# Side-chain swaps in a nanobody against a bacterial SCP2 domain

The target's very first residue, a methionine, lies at the binding site, together with residues from the far end of its chain and a helical face of alanines and acidic side chains. The target is a bacterial SCP2 domain-containing protein, and the binder is a nanobody. All structures and outcomes here are computed predictions, with no experimental check behind them.

Target sequence: MRFLTAEWVDALDAALDAAHDVAEATRGIELVVQQEIHFAPEGDSAFHMSFQRGRVSARHGRHAEPDICFSQDYDTAVAIATGRLSAQTAFLQHRLRVQGDVVRLLEYQGALARVADVFAQLRENTEY

Starting nanobody: EVQLVESGGGLVQAGGSLRLSCVASGITISSNTIAWYRQPPGNERDWVATIVRSVTLYADSVKGRFTVSRDNAKNTLYLQMNSLEPEDTATYYCWDKENDIWGQGTLVTVSS

Numbering runs sequentially along each chain, so nanobody positions may differ from standard antibody numbering. In the starting design, the binder's CDR2 loop supplies most of the contacts, and Lys97 reaches in from CDR3. From the framework, Trp47 rests against the target's Ala18 and Lys63 forms a salt bridge with the target's Glu124. Each mutant makes one swap in the running best, which at first is the starting design.

## S54L

Bottom line on S54L: poorer predicted binding. The binder's Ser54, in CDR2, hydrogen bonds to the target's Glu7. Leucine has no hydroxyl to offer that carboxylate, and the mutant has no reliable placement on the target. Losing a polar partner for the glutamate is a plausible cause, and serine stays.

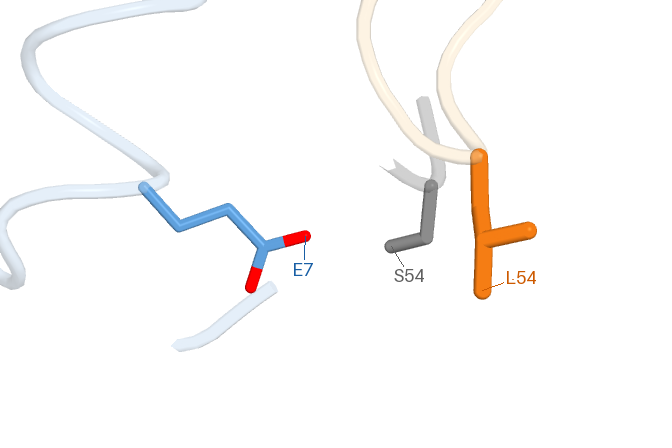
S54L beside the target's Glu7, with the old side chain in gray, the new one in orange and target residues in blue. The close-ups each come from a single predicted structure, whose polar contacts are dashed; the discussion ignores those that don't recur across predictions.

## V52Y

Note on V52Y: predicted binding goes down sharply. The binder's Val52, also in CDR2, sits against the target's Asp10, Ala11 and Ala14. Alanines let a compact side chain come close to a helix, and a tyrosine ring probably needs more room than this spot allows. The mutant's position is uncertain, and the swap is dropped.

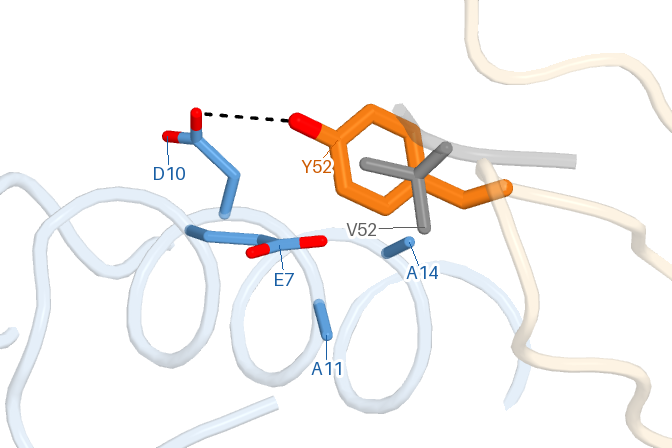
V52Y with the target's Glu7, Asp10, Ala11 and Ala14.

## V55L

In the V55L variant, the binder's predicted hold on the target is much weaker. Val55 of CDR2 lies against the target's Met1 and Asn125, where the two ends of the chain approach each other. Leucine is also hydrophobic, but it is longer and branches farther from the backbone. No dependable binding arrangement emerges, which suggests that shape matters here. Valine stays.

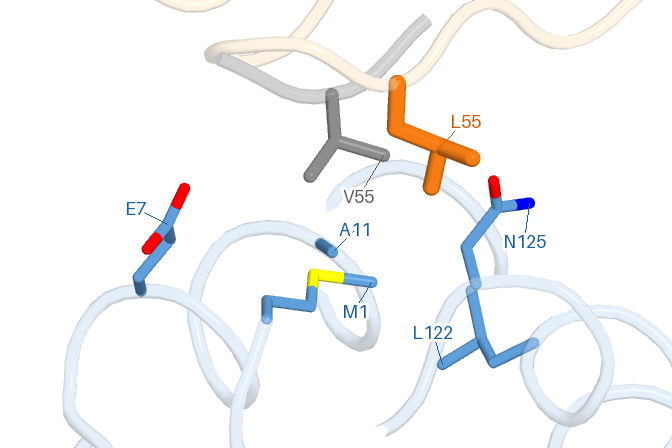
V55L with the target's Met1, Glu7, Ala11, Leu122 and Asn125.

## R53Y

Bottom line on R53Y: weaker modelled binding. The binder's Arg53, in CDR2, leans on the target's Glu7 and forms a salt bridge with its Asp10. Tyrosine substitutes a large, rigid ring whose hydroxyl may be poorly placed for these acids. The mutant cannot be positioned with confidence, so that remains an inference, and the swap is set aside.

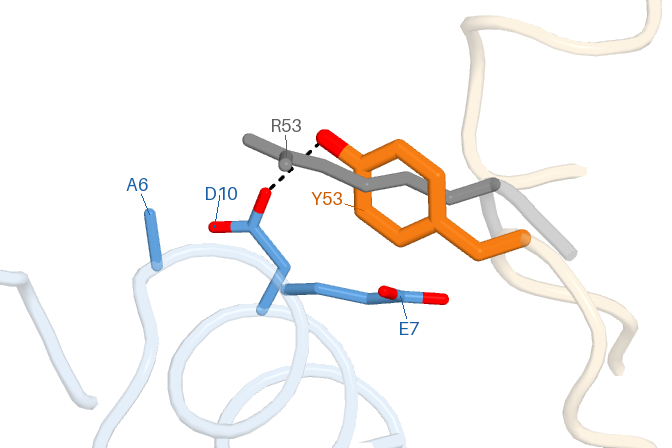
R53Y with the target's Ala6, Glu7 and Asp10.

## L57A

Note on L57A: computed binding falls steeply. Leu57 of CDR2 nestles against the target's Ala15 and Leu122, a nonpolar patch formed by helices far apart in sequence. Alanine probably cannot reach across that patch, and the mutant settles into no clear arrangement. The running best keeps leucine.

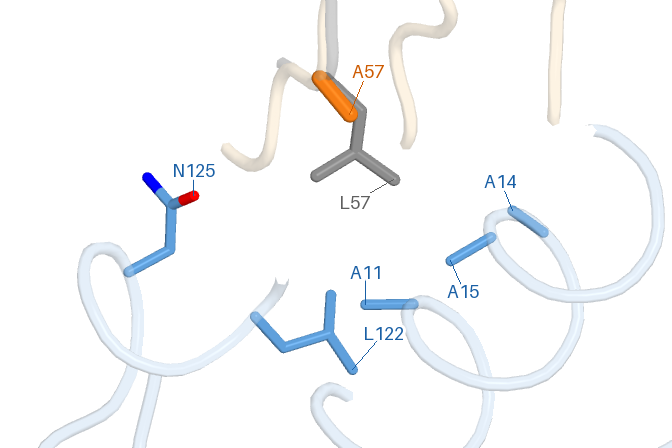
L57A overlaid on the earlier design's pose, with the target's Ala11, Ala14, Ala15, Leu122 and Asn125.

## K97R

In the K97R variant, the binder's hold on the target is predicted to be weaker. Lys97 of CDR3 forms salt bridges with the target's Asp13 and Asp17 and also rests against Asp17. Arginine keeps the positive charge, yet the mutant's placement is doubtful. Its broad, flat guanidinium group may suit these aspartates less well than lysine's compact amine, and lysine stays.

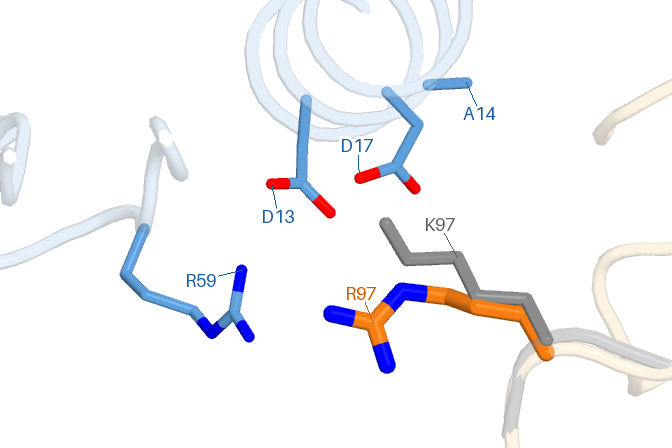
K97R overlaid on the earlier design's pose, with the target's Asp13, Ala14, Asp17 and Arg59.

## S54G

Bottom line on S54G: far poorer predicted binding. Glycine removes the side chain that hydrogen bonds to the target's Glu7, and no trustworthy complex results. Both leucine and glycine lack the hydroxyl, which points to that bond as useful. Glycine may also loosen the loop, a possible reason for its larger cost. Serine is retained.

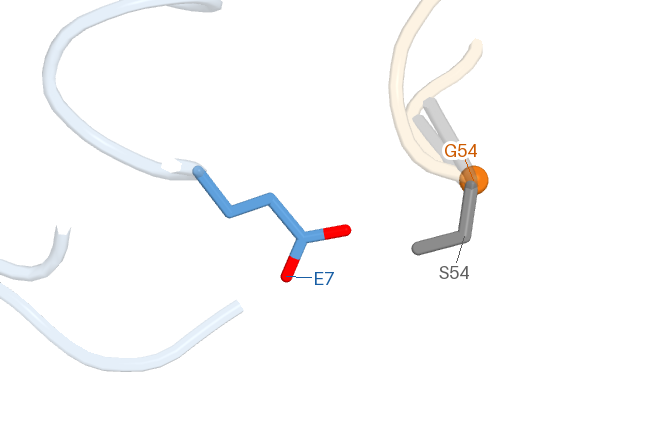
S54G overlaid on the earlier design's pose, with the target's Glu7.

## T50S

Note on T50S: expected binding goes down a long way. The binder's Thr50, in CDR2, only grazes the target's Ala14. Serine keeps the hydroxyl and gives up a methyl group, and the mutant's location on the target becomes unclear. So faint a contact does not explain the loss, though threonine may help support the loop. The swap is dropped.

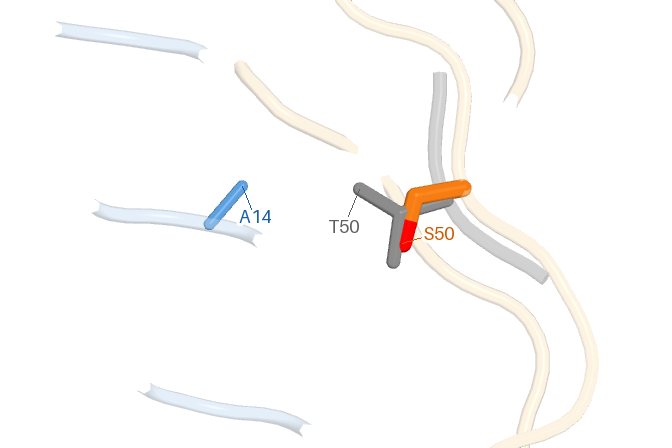
T50S overlaid on the earlier design's pose, with the target's Ala14.

## K97N

In the K97N variant, the binder's modelled hold is weaker. Asparagine is short and neutral, so it cannot reproduce the salt bridges from Lys97 to the target's Asp13 and Asp17, and the mutant has no well-defined placement. Taken with the arginine result, this suggests that the position needs lysine's geometry as well as its charge. Lysine stays.

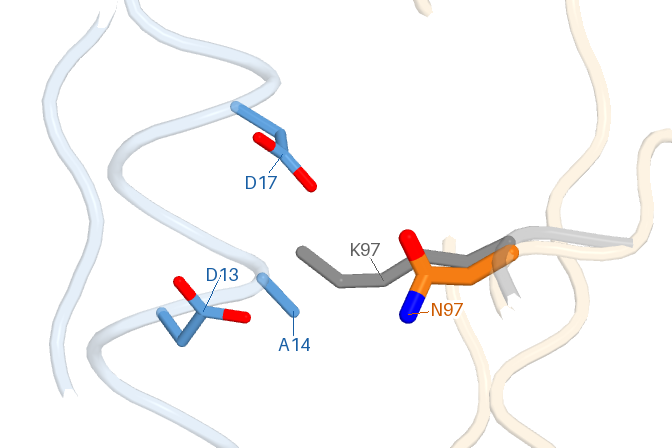
K97N overlaid on the earlier design's pose, with the target's Asp13, Ala14 and Asp17.

## R53H

Bottom line on R53H: greatly improved predicted binding. Like arginine, the binder's His53 rests against the target's Glu7. At the target's Asp10, the salt bridge gives way to a hydrogen bond and close packing.

A salt bridge exposed to water is not necessarily worth more than a well-placed hydrogen bond, especially when it pins down a long, flexible side chain. Since tyrosine lowers predicted binding here, a ring alone is not enough. The likely advantage is a small ring with a nitrogen at the right distance from the aspartate. This mutant becomes the running best.

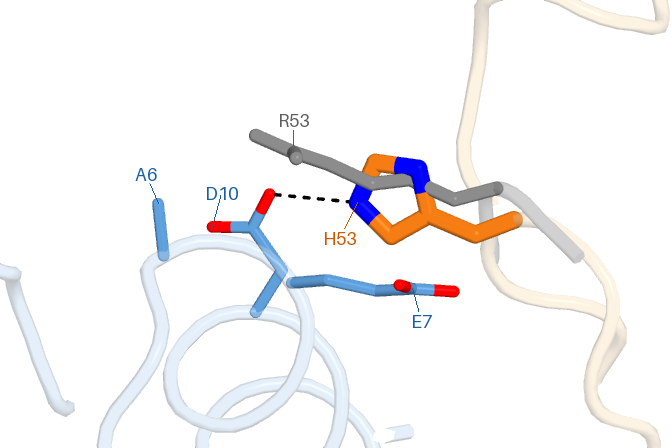
R53H with the target's Ala6, Glu7 and Asp10.

## Y58W

Note on Y58W: predicted binding goes up. The binder's Tyr58, at the end of CDR2, only brushes the target's Gln121, and tryptophan does the same. The contacts therefore do not account for the gain, although the larger ring might steady the binder itself. The swap is carried forward, and the running best now has His53 and Trp58.

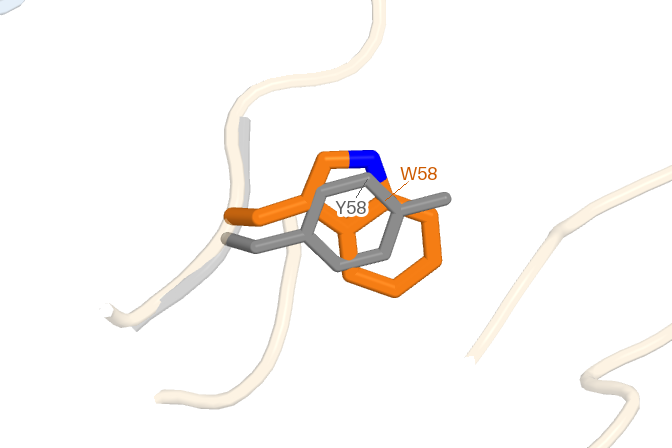
Y58W in close-up, with no target residue near enough to be drawn.

## V52K

In the V52K variant, the binder's computed hold is far weaker. Valine fits against the target's Asp10, Ala11 and Ala14, whereas the lysine mutant cannot be placed reliably. Lysine could in principle pair with the aspartate, but it brings a long, charged side chain to the alanines. As with tyrosine, the likely problem is loss of a compact fit. Valine stays.

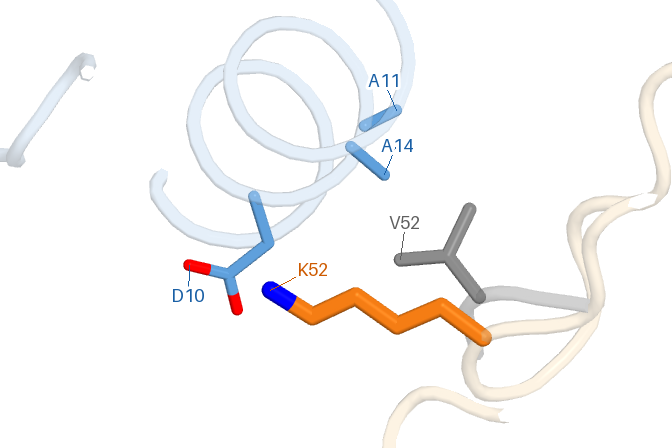
V52K overlaid on the earlier design's pose, with the target's Asp10, Ala11 and Ala14.

## L57W

Bottom line on L57W: much poorer expected binding. Tryptophan offers plenty of nonpolar surface to the target's Ala15 and Leu122, but the mutant finds no convincing arrangement. If alanine is too small for leucine's place, the rigid indole is probably too large. The swap is not kept.

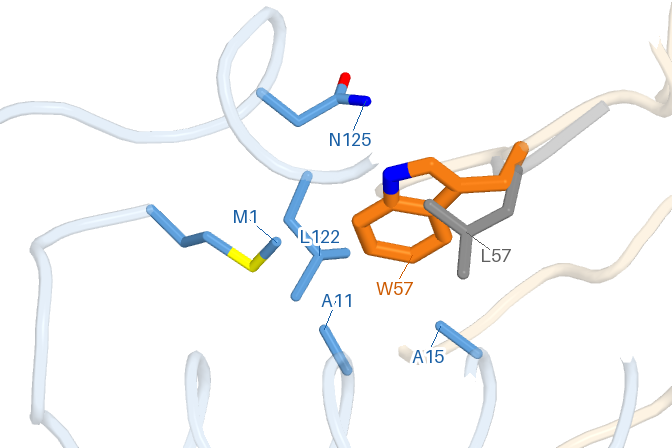
L57W overlaid on the earlier design's pose, with the target's Met1, Ala11, Ala15, Leu122 and Asn125.

## V55K

Note on V55K: modelled binding drops heavily. Lysine puts a long, charged side chain where valine meets the target's Met1 and Asn125, and the mutant's placement is uncertain. Uncharged leucine is also costly here, so extra length and the loss of branching next to the backbone are the more likely shared causes. Valine is retained.

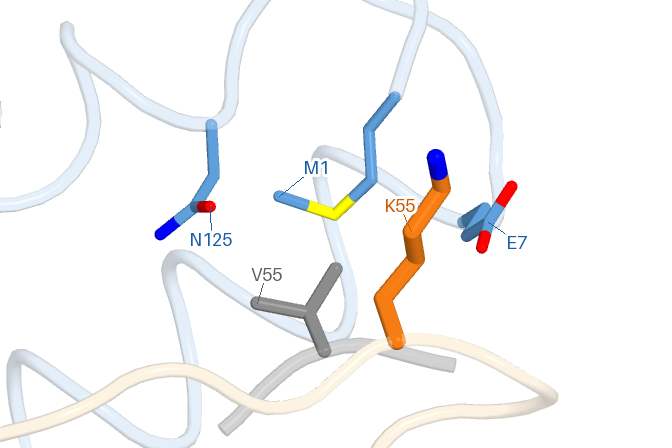
V55K with the target's Met1, Glu7 and Asn125.

## V52I

In the V52I variant, the binder's predicted hold is much weaker. Isoleucine preserves valine's branching and nonpolar character, adding just one carbon. Even so, the fit against the target's Asp10, Ala11 and Ala14 gives way to an ill-defined complex. Tyrosine, lysine and isoleucine differ in chemistry but all exceed valine in size, which suggests a tight limit on space. Valine stays.

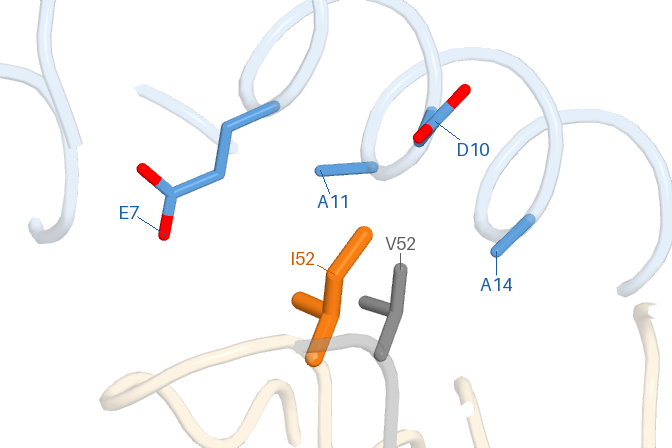
V52I with the target's Glu7, Asp10, Ala11 and Ala14.

## L57S

Bottom line on L57S: far poorer computed binding. Serine is short and polar, an unlikely substitute for leucine against the target's Ala15 and Leu122, and the mutant has no dependable position. Together with alanine and tryptophan, it suggests that this patch calls for a medium-sized hydrophobic side chain. The running best keeps leucine.

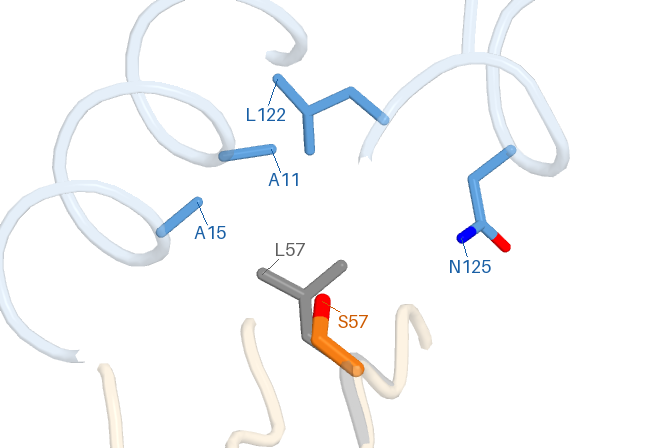
L57S overlaid on the earlier design's pose, with the target's Ala11, Ala15, Leu122 and Asn125.

## T56M

Note on T56M: predicted binding goes down sharply. The binder's Thr56, in CDR2, makes only glancing contact with the target's Asn125, as does methionine. The visible change lies nearby, where the binder's Ser54 loses its hydrogen bond to the target's Glu7. Threonine may help hold the loop in the shape that presents this serine, and the swap is dropped.

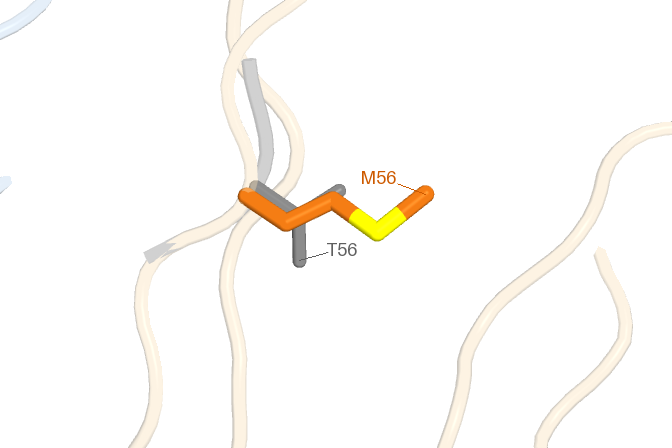
T56M in close-up, with no target residue near enough to be drawn.

## The resulting design

The overall best carries R53H and Y58W. It is predicted to bind far better than the starting design, though its modelled interface is only moderately certain.

Final nanobody: EVQLVESGGGLVQAGGSLRLSCVASGITISSNTIAWYRQPPGNERDWVATIVHSVTLWADSVKGRFTVSRDNAKNTLYLQMNSLEPEDTATYYCWDKENDIWGQGTLVTVSS

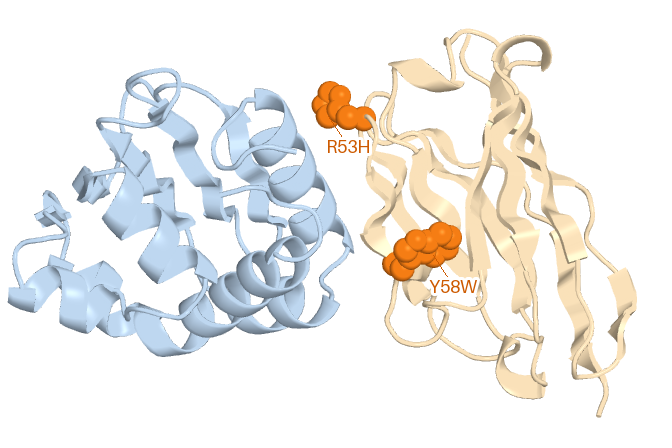
The whole final complex, with the target in pale blue, the binder in pale orange and the side chains that differ from the start as orange spheres.

## What this target wants from a binder

The predictions favor a closely fitted CDR2 with nonpolar side chains of particular sizes. That means valine at binder position 52 against the target's Asp10, Ala11 and Ala14, valine at 55 against its Met1 and Asn125, and leucine at 57 against its Ala15 and Leu122. Tryptophan is preferred to tyrosine at 58, for reasons the contacts leave open.

For the target's acidic residues, the predictions favor precisely placed partners: the binder's His53 for Asp10, Ser54 for Glu7, and Lys97 for Asp13 and Asp17. In the final design, that lysine also lies near the target's Arg55, a potentially repulsive pairing. The framework's Trp47 and Lys63 keep their contacts with the target's Ala18 and Glu124, but no mutant tests their importance.

The predictions argue against enlarging either valine, making position 57 much smaller or larger, removing the hydroxyl at 54, or replacing the binder's lightly contacting Thr50 and Thr56. They also caution against choosing residues by charge alone, since this acidic surface favors histidine over arginine at 53 and lysine over arginine at 97.